Minibinder edits against Ribonuclease VapC

Target, Ribonuclease VapC: MKPILLDTDVLSHYLNNESTTVLYAEKYIQEFRQLSISIITHYEVLNGLYYRDARRRLIVFEKFTALHQILPLTLESVEISARIFADLRQTGRPIGHTDTLIAGVAMANGMQLATNNTAHFERIEGLELVNWTK

Starting binder: MPADRAIRILREIAAELRARGDEETARAAERRVEQVRRFRARGLDNFSPSLELLLLGSAGPGDEITADEAERLMSLFERLARRR

Here is the predicted structure of the unmutated complex.
């Protein structure tokens, strides 16, 4: 199994205890010891939780960040993300900035991306996708 | 942690909470027992330390545990899990 980065939606399913996602996550942790998200996903989750003033979910997320890995943006990951965004824009098939930043982190670290939004990410050549809902 | 051990601890927590008169948190612990049993039935016999996330989160539809109840449950779980 190759290392996997979780996108924001997959992390949300995991934190909501969705059974299939939890089973995949536990199997992954048995091999890799930790789940991994990007700093972009960290921001997106916090943004949503602060907006909703979601005290219990903040406690859960704080525990998650103490147990698991948060990967930074780097010069390399940002350069990959910028190329992805520019290429997709030039071909009239744009995706959002946060998705390209997440993809850049995955690719810079040699990781697959776990996502339920295959339509978004399948446009990105060289990014391997996995689906933790099936 | 073995799923069976997590279940035994959660049942002990429910009993302790009922003895204190905290019926709502005791029921929350019992919902977590059933949640762990469902995962075990799907082949998850051992949990990583991320079990704490599972217990703090929702135990399924209709589970409306408060932040205070989740913290009480988790505090008891951590204490009993350290006991050997």
């Amino acid at each position: 199994m190759k290392p996997i980065l979780l996108d924001t939606d997959v992390l949300s399913h995991y934190l909501n205890n969705e059974s299939t996602t939890v089973l995949y996550a536990e199997k992954y942790i048995q091999e890799f010891r930790q789940l991994s998200i990007s700093i972009i996903t960290h921001y997106e989750v916090l943004n949503g939780l602060y907006y909703r003033d979601a005290r219990r979910r903040l406690i859960v997320f704080e525990k998650f960040t103490a147990l698991h890995q948060i990967l930074p943006l780097t010069l390399e990951s940002v350069e990959i993300s910028a190329r992805i965004f520019a290429d997709l824009r030039q071909t009239g098939r744009p995706i959002g900035h946060t998705d390209t930043l997440i993809a850049g982190v995955a690719m810079a670290n040699g990781m697959q991306l776990a996502t339920n939004n295959t339509a978004h990410f399948e446009r990105i050549e060289g990014l391997e996708l996995v689906n933790w809902t099936k | 942690m073995p799923a069976d051990r997590a279940i035994r601890i959660l049942r002990e927590i429910a009993a302790e909470l009922r003895a204190r008169g905290d019926e709502e948190t005791a029921r929350a612990a019992e919902r977590r027992v059933e949640q762990v049993r469902r995962f075990r039935a799907r082949g998850l016999d051992n949990f990583s330390p991320s079990l704490e996330l599972l217990l703090l989160g929702s135990a399924g539809p209709g589970d409306e545990i408060t932040a205070d109840e989740a913290e009480r449950l988790m505090s008891l779980f951590e204490r009993l899990a350290r006991r050997r």

None of these binders has been made or tested; all structures and binding effects are computed predictions.

1. Consider Glu78→Arg, in binder helix 4. Relative to the parent sequence, here the starting binder, predicted affinity is essentially unchanged. A salt bridge with target Lys63 gives way to neighbouring positive charges, so the bridge seems to contribute little. The edit is not kept.

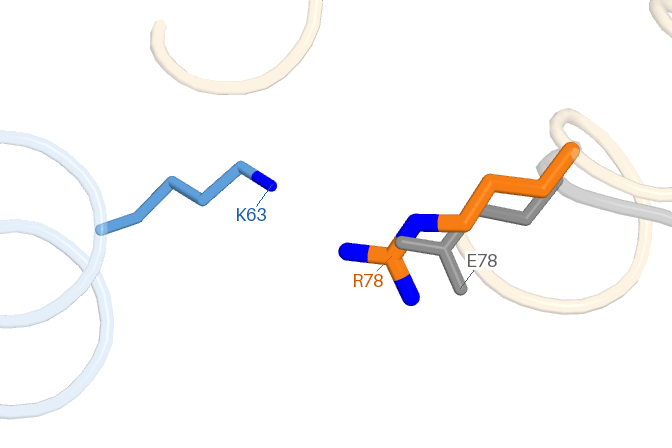
Glu78→Arg beside target Lys63, with the old side chain gray, the new one orange and the target residue blue. Here and below, any dashes link polar atoms that lie close in one sampled model; some don't hold up in repeat predictions, and the text doesn't count them.

2. Flag on Phe39→Pro, in helix 2: a large predicted affinity loss. Phenylalanine rests against target Ser19, Val22 and Leu23, whereas the variant cannot be placed reliably on the target. Proline removes the ring and may also disrupt the helix.

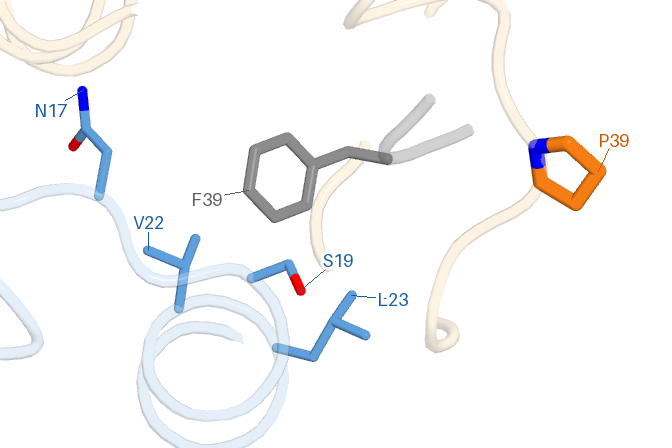
Phe39→Pro laid onto the parent's pose, near target Ser19, Val22 and Leu23.

3. As a variant of the parent sequence, Leu54→Phe in helix 3 is predicted to be a weaker binder. Leucine touches target Asn17 and Val22 and makes a backbone hydrogen bond to Asn17. Phenylalanine instead lies against target Tyr14, Leu15, Val60 and Phe64. These hydrophobic contacts apparently fail to repay the cost of accommodating a larger side chain.

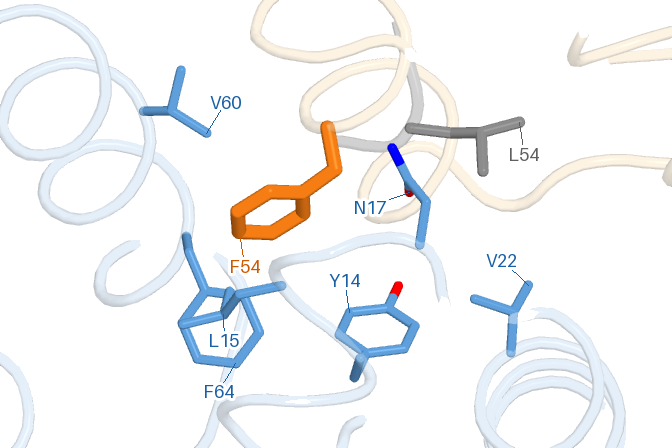
Leu54→Phe among target Tyr14, Leu15, Asn17, Val22, Val60 and Phe64.

4. Consider Ser48→Pro, in the loop before helix 3. Predicted affinity falls far below that of the parent sequence. Serine hydrogen-bonds to target Glu26 through both backbone and side chain, and touches target Ile29. Proline only grazes Glu26, probably because it has neither an amide hydrogen nor a hydroxyl to offer the carboxylate.

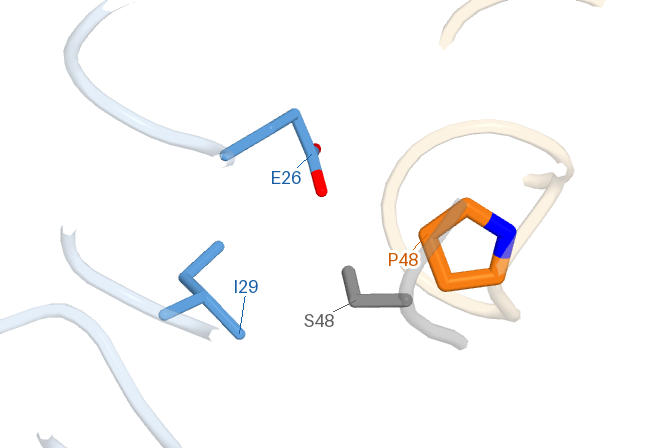
Ser48→Pro beside target Glu26 and Ile29.

5. Flag on Ile65→Glu, in the loop before helix 4: little predicted effect on affinity. Packing against target Arg56 disappears and no salt bridge replaces it, but the backbone hydrogen bond to that residue survives. The backbone may be what matters here. The parent sequence stays.

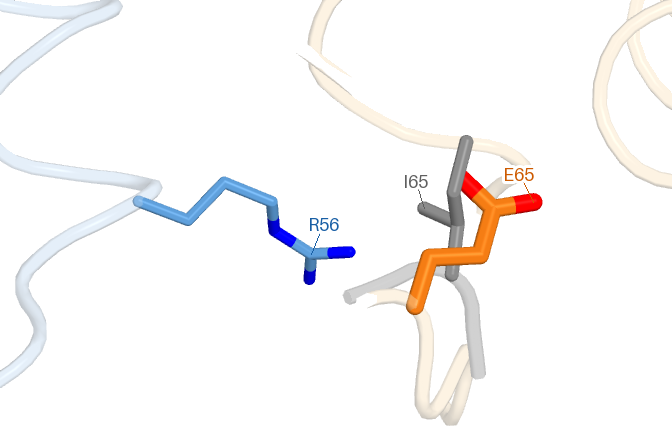
Ile65→Glu beside target Arg56.

6. As a variant of the parent sequence, Glu52→Lys in helix 3 is expected to bind far more weakly. Glutamate lies against target Lys63 and forms a salt bridge with it; lysine finds no lasting contact, and the binder shifts. The bridge also vanishes harmlessly in trial 5, so charge repulsion is a likelier cause than its loss alone.

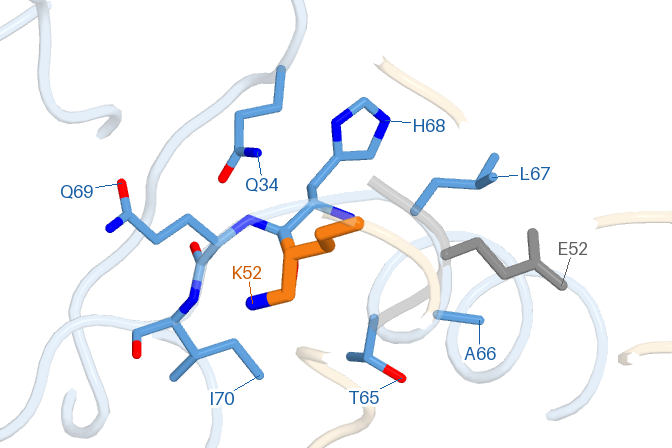
Glu52→Lys with the old binder laid onto the new pose, near target Leu67, His68 and Gln69.

7. Consider Leu44→Ala, in the loop after helix 2. Modelled affinity is about level with the parent sequence, which is retained. Leucine covers target Leu23 and Glu26, while alanine scarcely reaches Leu23. That packing may be dispensable, or offset by new contacts such as binder Leu51 against Glu26.

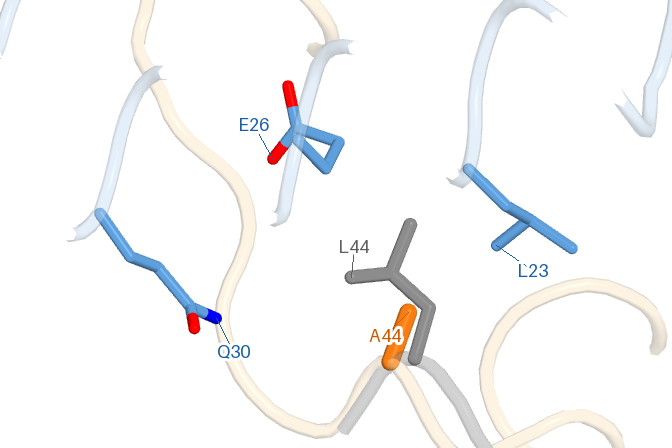
Leu44→Ala near target Leu23, Glu26 and Gln30.

8. Flag on Ile65→Gln: no appreciable change in computed affinity. Glutamine preserves both the packing and the backbone hydrogen bond with target Arg56. Together with trial 5, this suggests a loop position that tolerates quite different side chains. The edit is not carried forward.

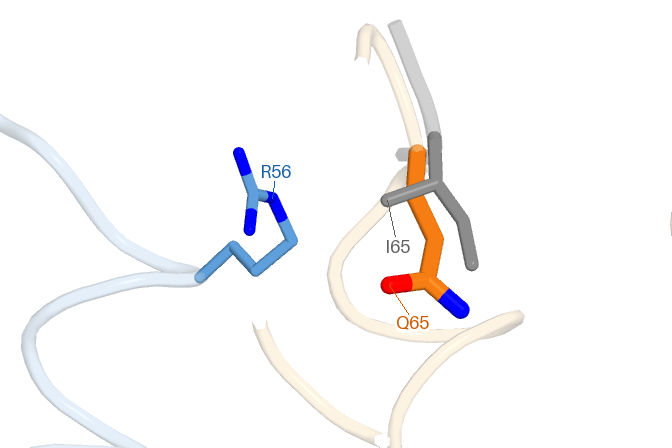
Ile65→Gln beside target Arg56.

9. As a variant of the parent sequence, Leu51→Ile in helix 3 is a much weaker binder in the prediction. Leucine only brushes target Glu26 and isoleucine has no persistent contact, which hardly explains the drop. Branching near the backbone may disturb the helix, since binder Leu53 and Leu54 lose their packing against target Leu67 and Asn17, respectively.

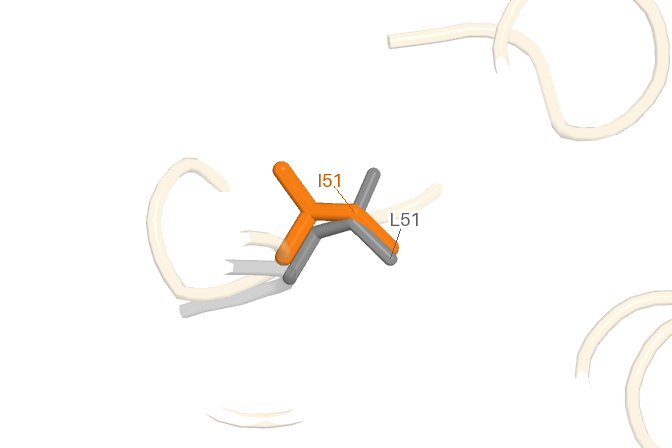
Leu51→Ile, with no target residue near enough to draw.

10. Consider Ser58→Gln, in the loop after helix 3. Relative to the parent sequence, predicted affinity is raised. Serine offers a backbone hydrogen bond to target Asn17. Glutamine instead hydrogen-bonds to the target's Leu15 backbone and Arg57, and touches its Val60, so longer reach with a polar tip plausibly helps. This variant becomes the parent sequence.

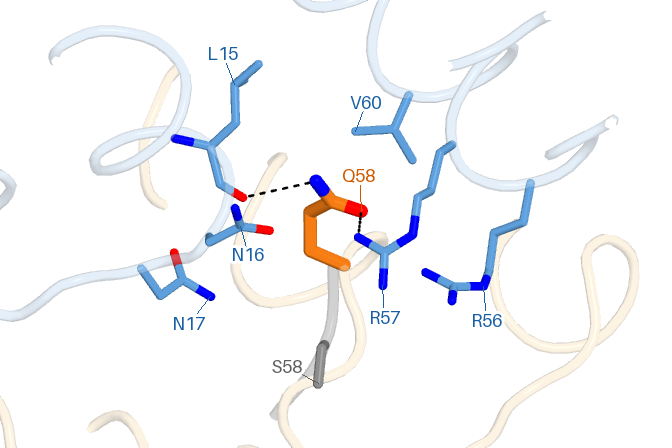
Ser58→Gln with the old binder laid onto the new pose, near target Leu15, Asn17, Arg57 and Val60.

11. Flag on Phe47→Tyr, in the loop before helix 3: a steep drop in expected affinity. Phenylalanine has only glancing contact with target Glu26, yet adding a hydroxyl leaves no dependable bound arrangement. The contacts do not explain this.

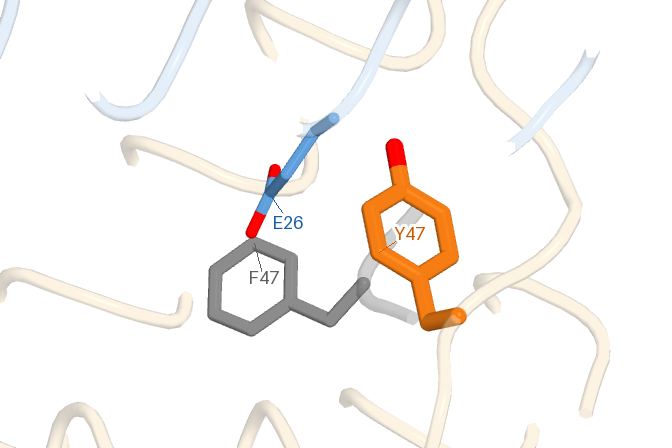
Phe47→Tyr beside target Glu26.

12. As a variant of the parent sequence, Phe39→Lys is predicted to bind far more weakly. The ring sits against target Asn17, Ser19 and Val22; with lysine, the binder's placement becomes uncertain. Lysine suits helices yet fares as badly as proline, which points to a need for the large hydrophobic ring.

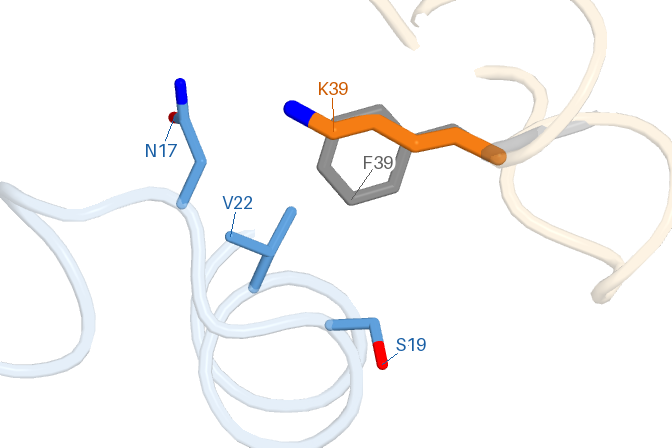
Phe39→Lys laid onto the parent's pose, near target Asn17, Ser19 and Val22.

13. Consider Gly57→Asp, at the end of helix 3. Relative to the parent sequence, computed affinity is sharply lowered. Glycine makes a backbone hydrogen bond to target Arg56, while the variant yields no trustworthy complex. Although aspartate complements arginine in charge, there may be no room for its side chain.

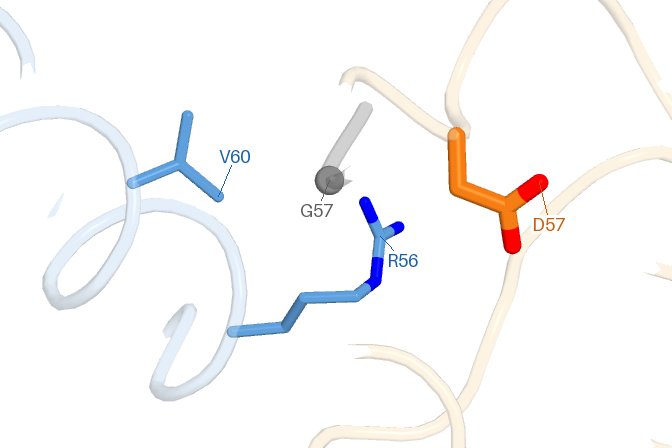
Gly57→Asp laid onto the parent's pose, near target Arg56 and Val60.

14. Flag on Ser48→His: a large loss of modelled affinity. The loop keeps its backbone hydrogen bond to target Glu26 but loses the side-chain bond, and binder Gln58 no longer bonds to target Arg57. Histidine and proline both remove the small hydroxyl group, suggesting that it anchors this loop.

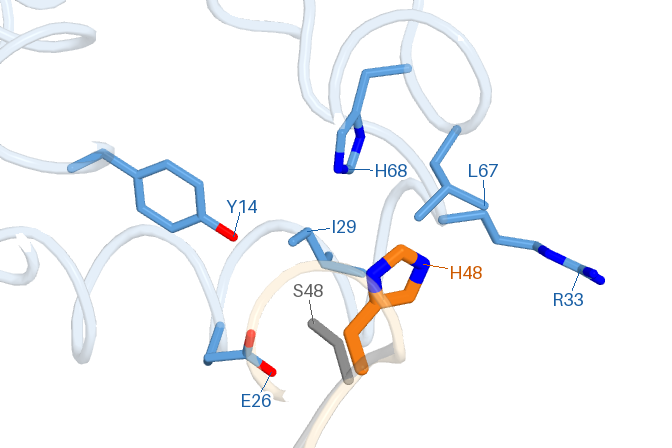
Ser48→His near target Tyr14, Glu26, Ile29 and His68.

15. As a variant of the parent sequence, Gln58→Phe is expected to bind about equally well. Glutamine's hydrogen bonds to target Leu15 and Arg57 give way to packing against target Asn16, Asn17 and Arg57, with a backbone bond to Asn17. Binder Asp63 also gains a salt bridge to target Arg56. The exchange seems even, and Gln58 stays in the binder.

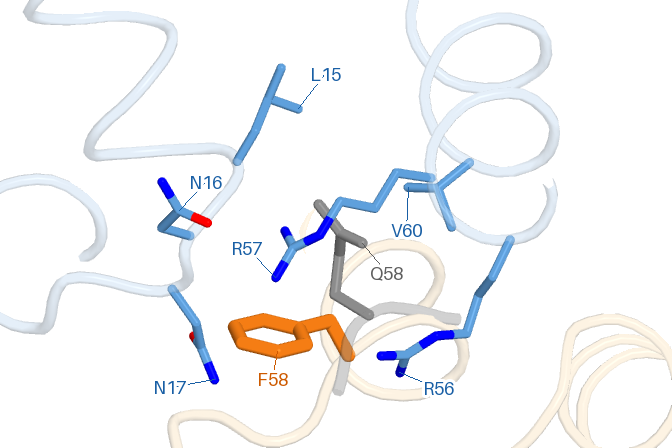
Gln58→Phe among target Leu15, Asn16, Asn17 and Arg57.

16. Consider Ala67→Gln, in helix 4. Predicted affinity is lower than for the parent sequence. Alanine fits against target Arg55 and Arg56, whereas glutamine touches only Arg56. Binder Ile65 also loses its backbone bond and packing with that arginine, as though the longer side chain pushes the neighbouring loop away.

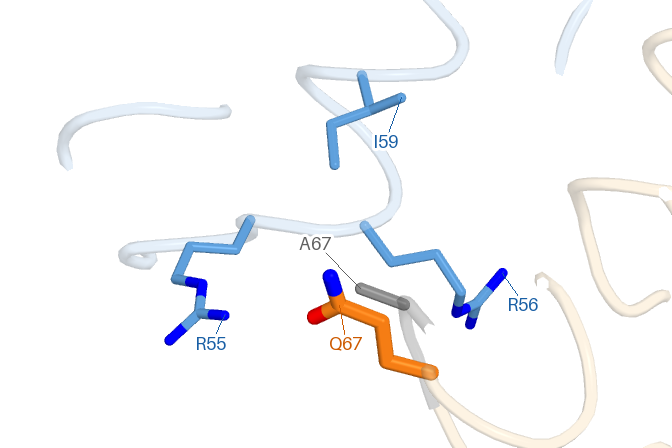
Ala67→Gln beside target Arg55, Arg56 and Ile59.

17. Flag on Thr66→Trp, just before helix 4: a severe predicted affinity loss. Threonine merely skims target Arg56, and the variant has no reliable docked position. So light a contact explains little, though the bulky indole may crowd the target or distort the loop.

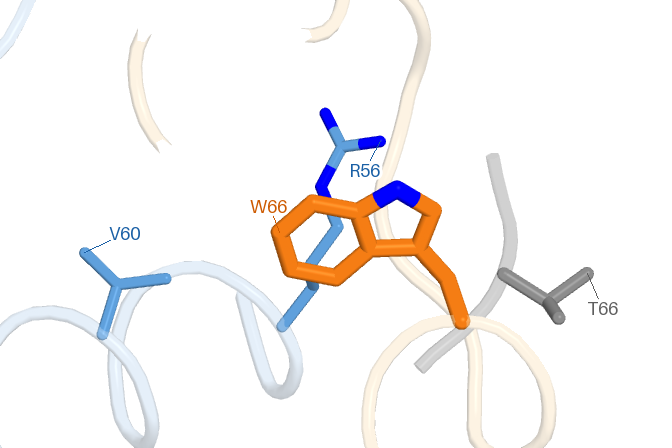
Thr66→Trp near target Arg56 and Val60.

18. As a variant of the parent sequence, Leu54→Thr in helix 3 is predicted to be a stronger binder. In this parent, leucine lies against target Tyr14 and Leu15. Threonine instead hydrogen-bonds to target Asn17 through backbone and side chain, and binder Leu51 gains a backbone bond to target Tyr14. Binder Gln58 loses its bond to target Arg57, but the gains appear to outweigh this. Together with trial 3, the result suggests that a small polar residue fits better here than a bulky one. The edit is kept.

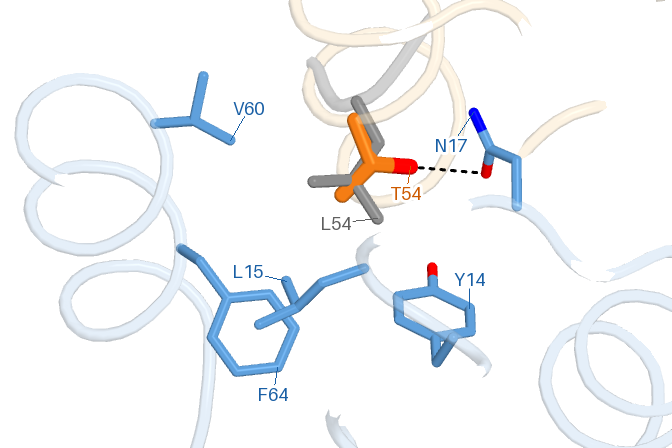
Leu54→Thr among target Tyr14, Leu15, Asn17, Val60 and Phe64.

The best design overall carries Ser58→Gln and Leu54→Thr. Its interface is modelled with confidence, and it is predicted to bind far better than the starting binder.

Final binder: MPADRAIRILREIAAELRARGDEETARAAERRVEQVRRFRARGLDNFSPSLELTLLGQAGPGDEITADEAERLMSLFERLARRR

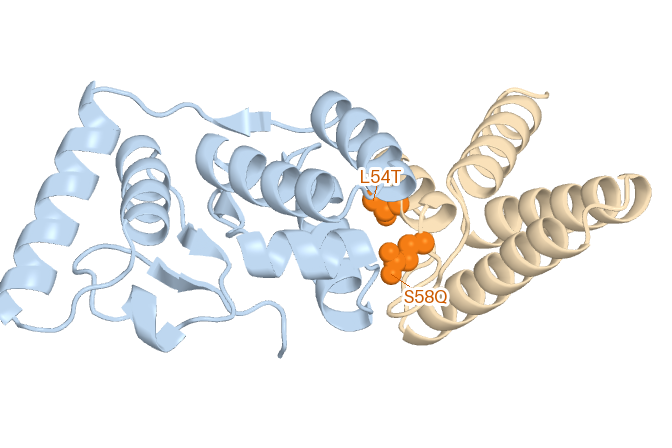
The final complex, with the target pale blue, the binder pale orange and side chains that differ from the start as orange spheres.

Along the target helix running through Ser19, Val22 and Glu26, the predictions favor a binder with a hydrophobic ring at position 39 and serine at 48, whose hydroxyl bonds to Glu26. Around target Asn16 and Asn17, they favor a small hydrogen-bonding side chain at binder position 54 and a longer one at 58, where glutamine and phenylalanine do about equally well. Near target Arg55 and Arg56, they favor a close approach, with binder Gly57 and Ala67 kept small and backbone hydrogen bonds from positions 57 and 65. Binder Glu64, Asp68 and Glu71 form salt bridges with this basic patch in the final model, though no trial tests them.

The predictions tolerate the substitutions tried at binder positions 44, 65 and 78. They argue against proline or lysine at 39, proline or histidine at 48, lysine at 52, and added bulk at 54, 57, 66 or 67. They also favor keeping binder Phe47 and Leu51, where even conservative edits are costly despite little direct contact in the parent sequence.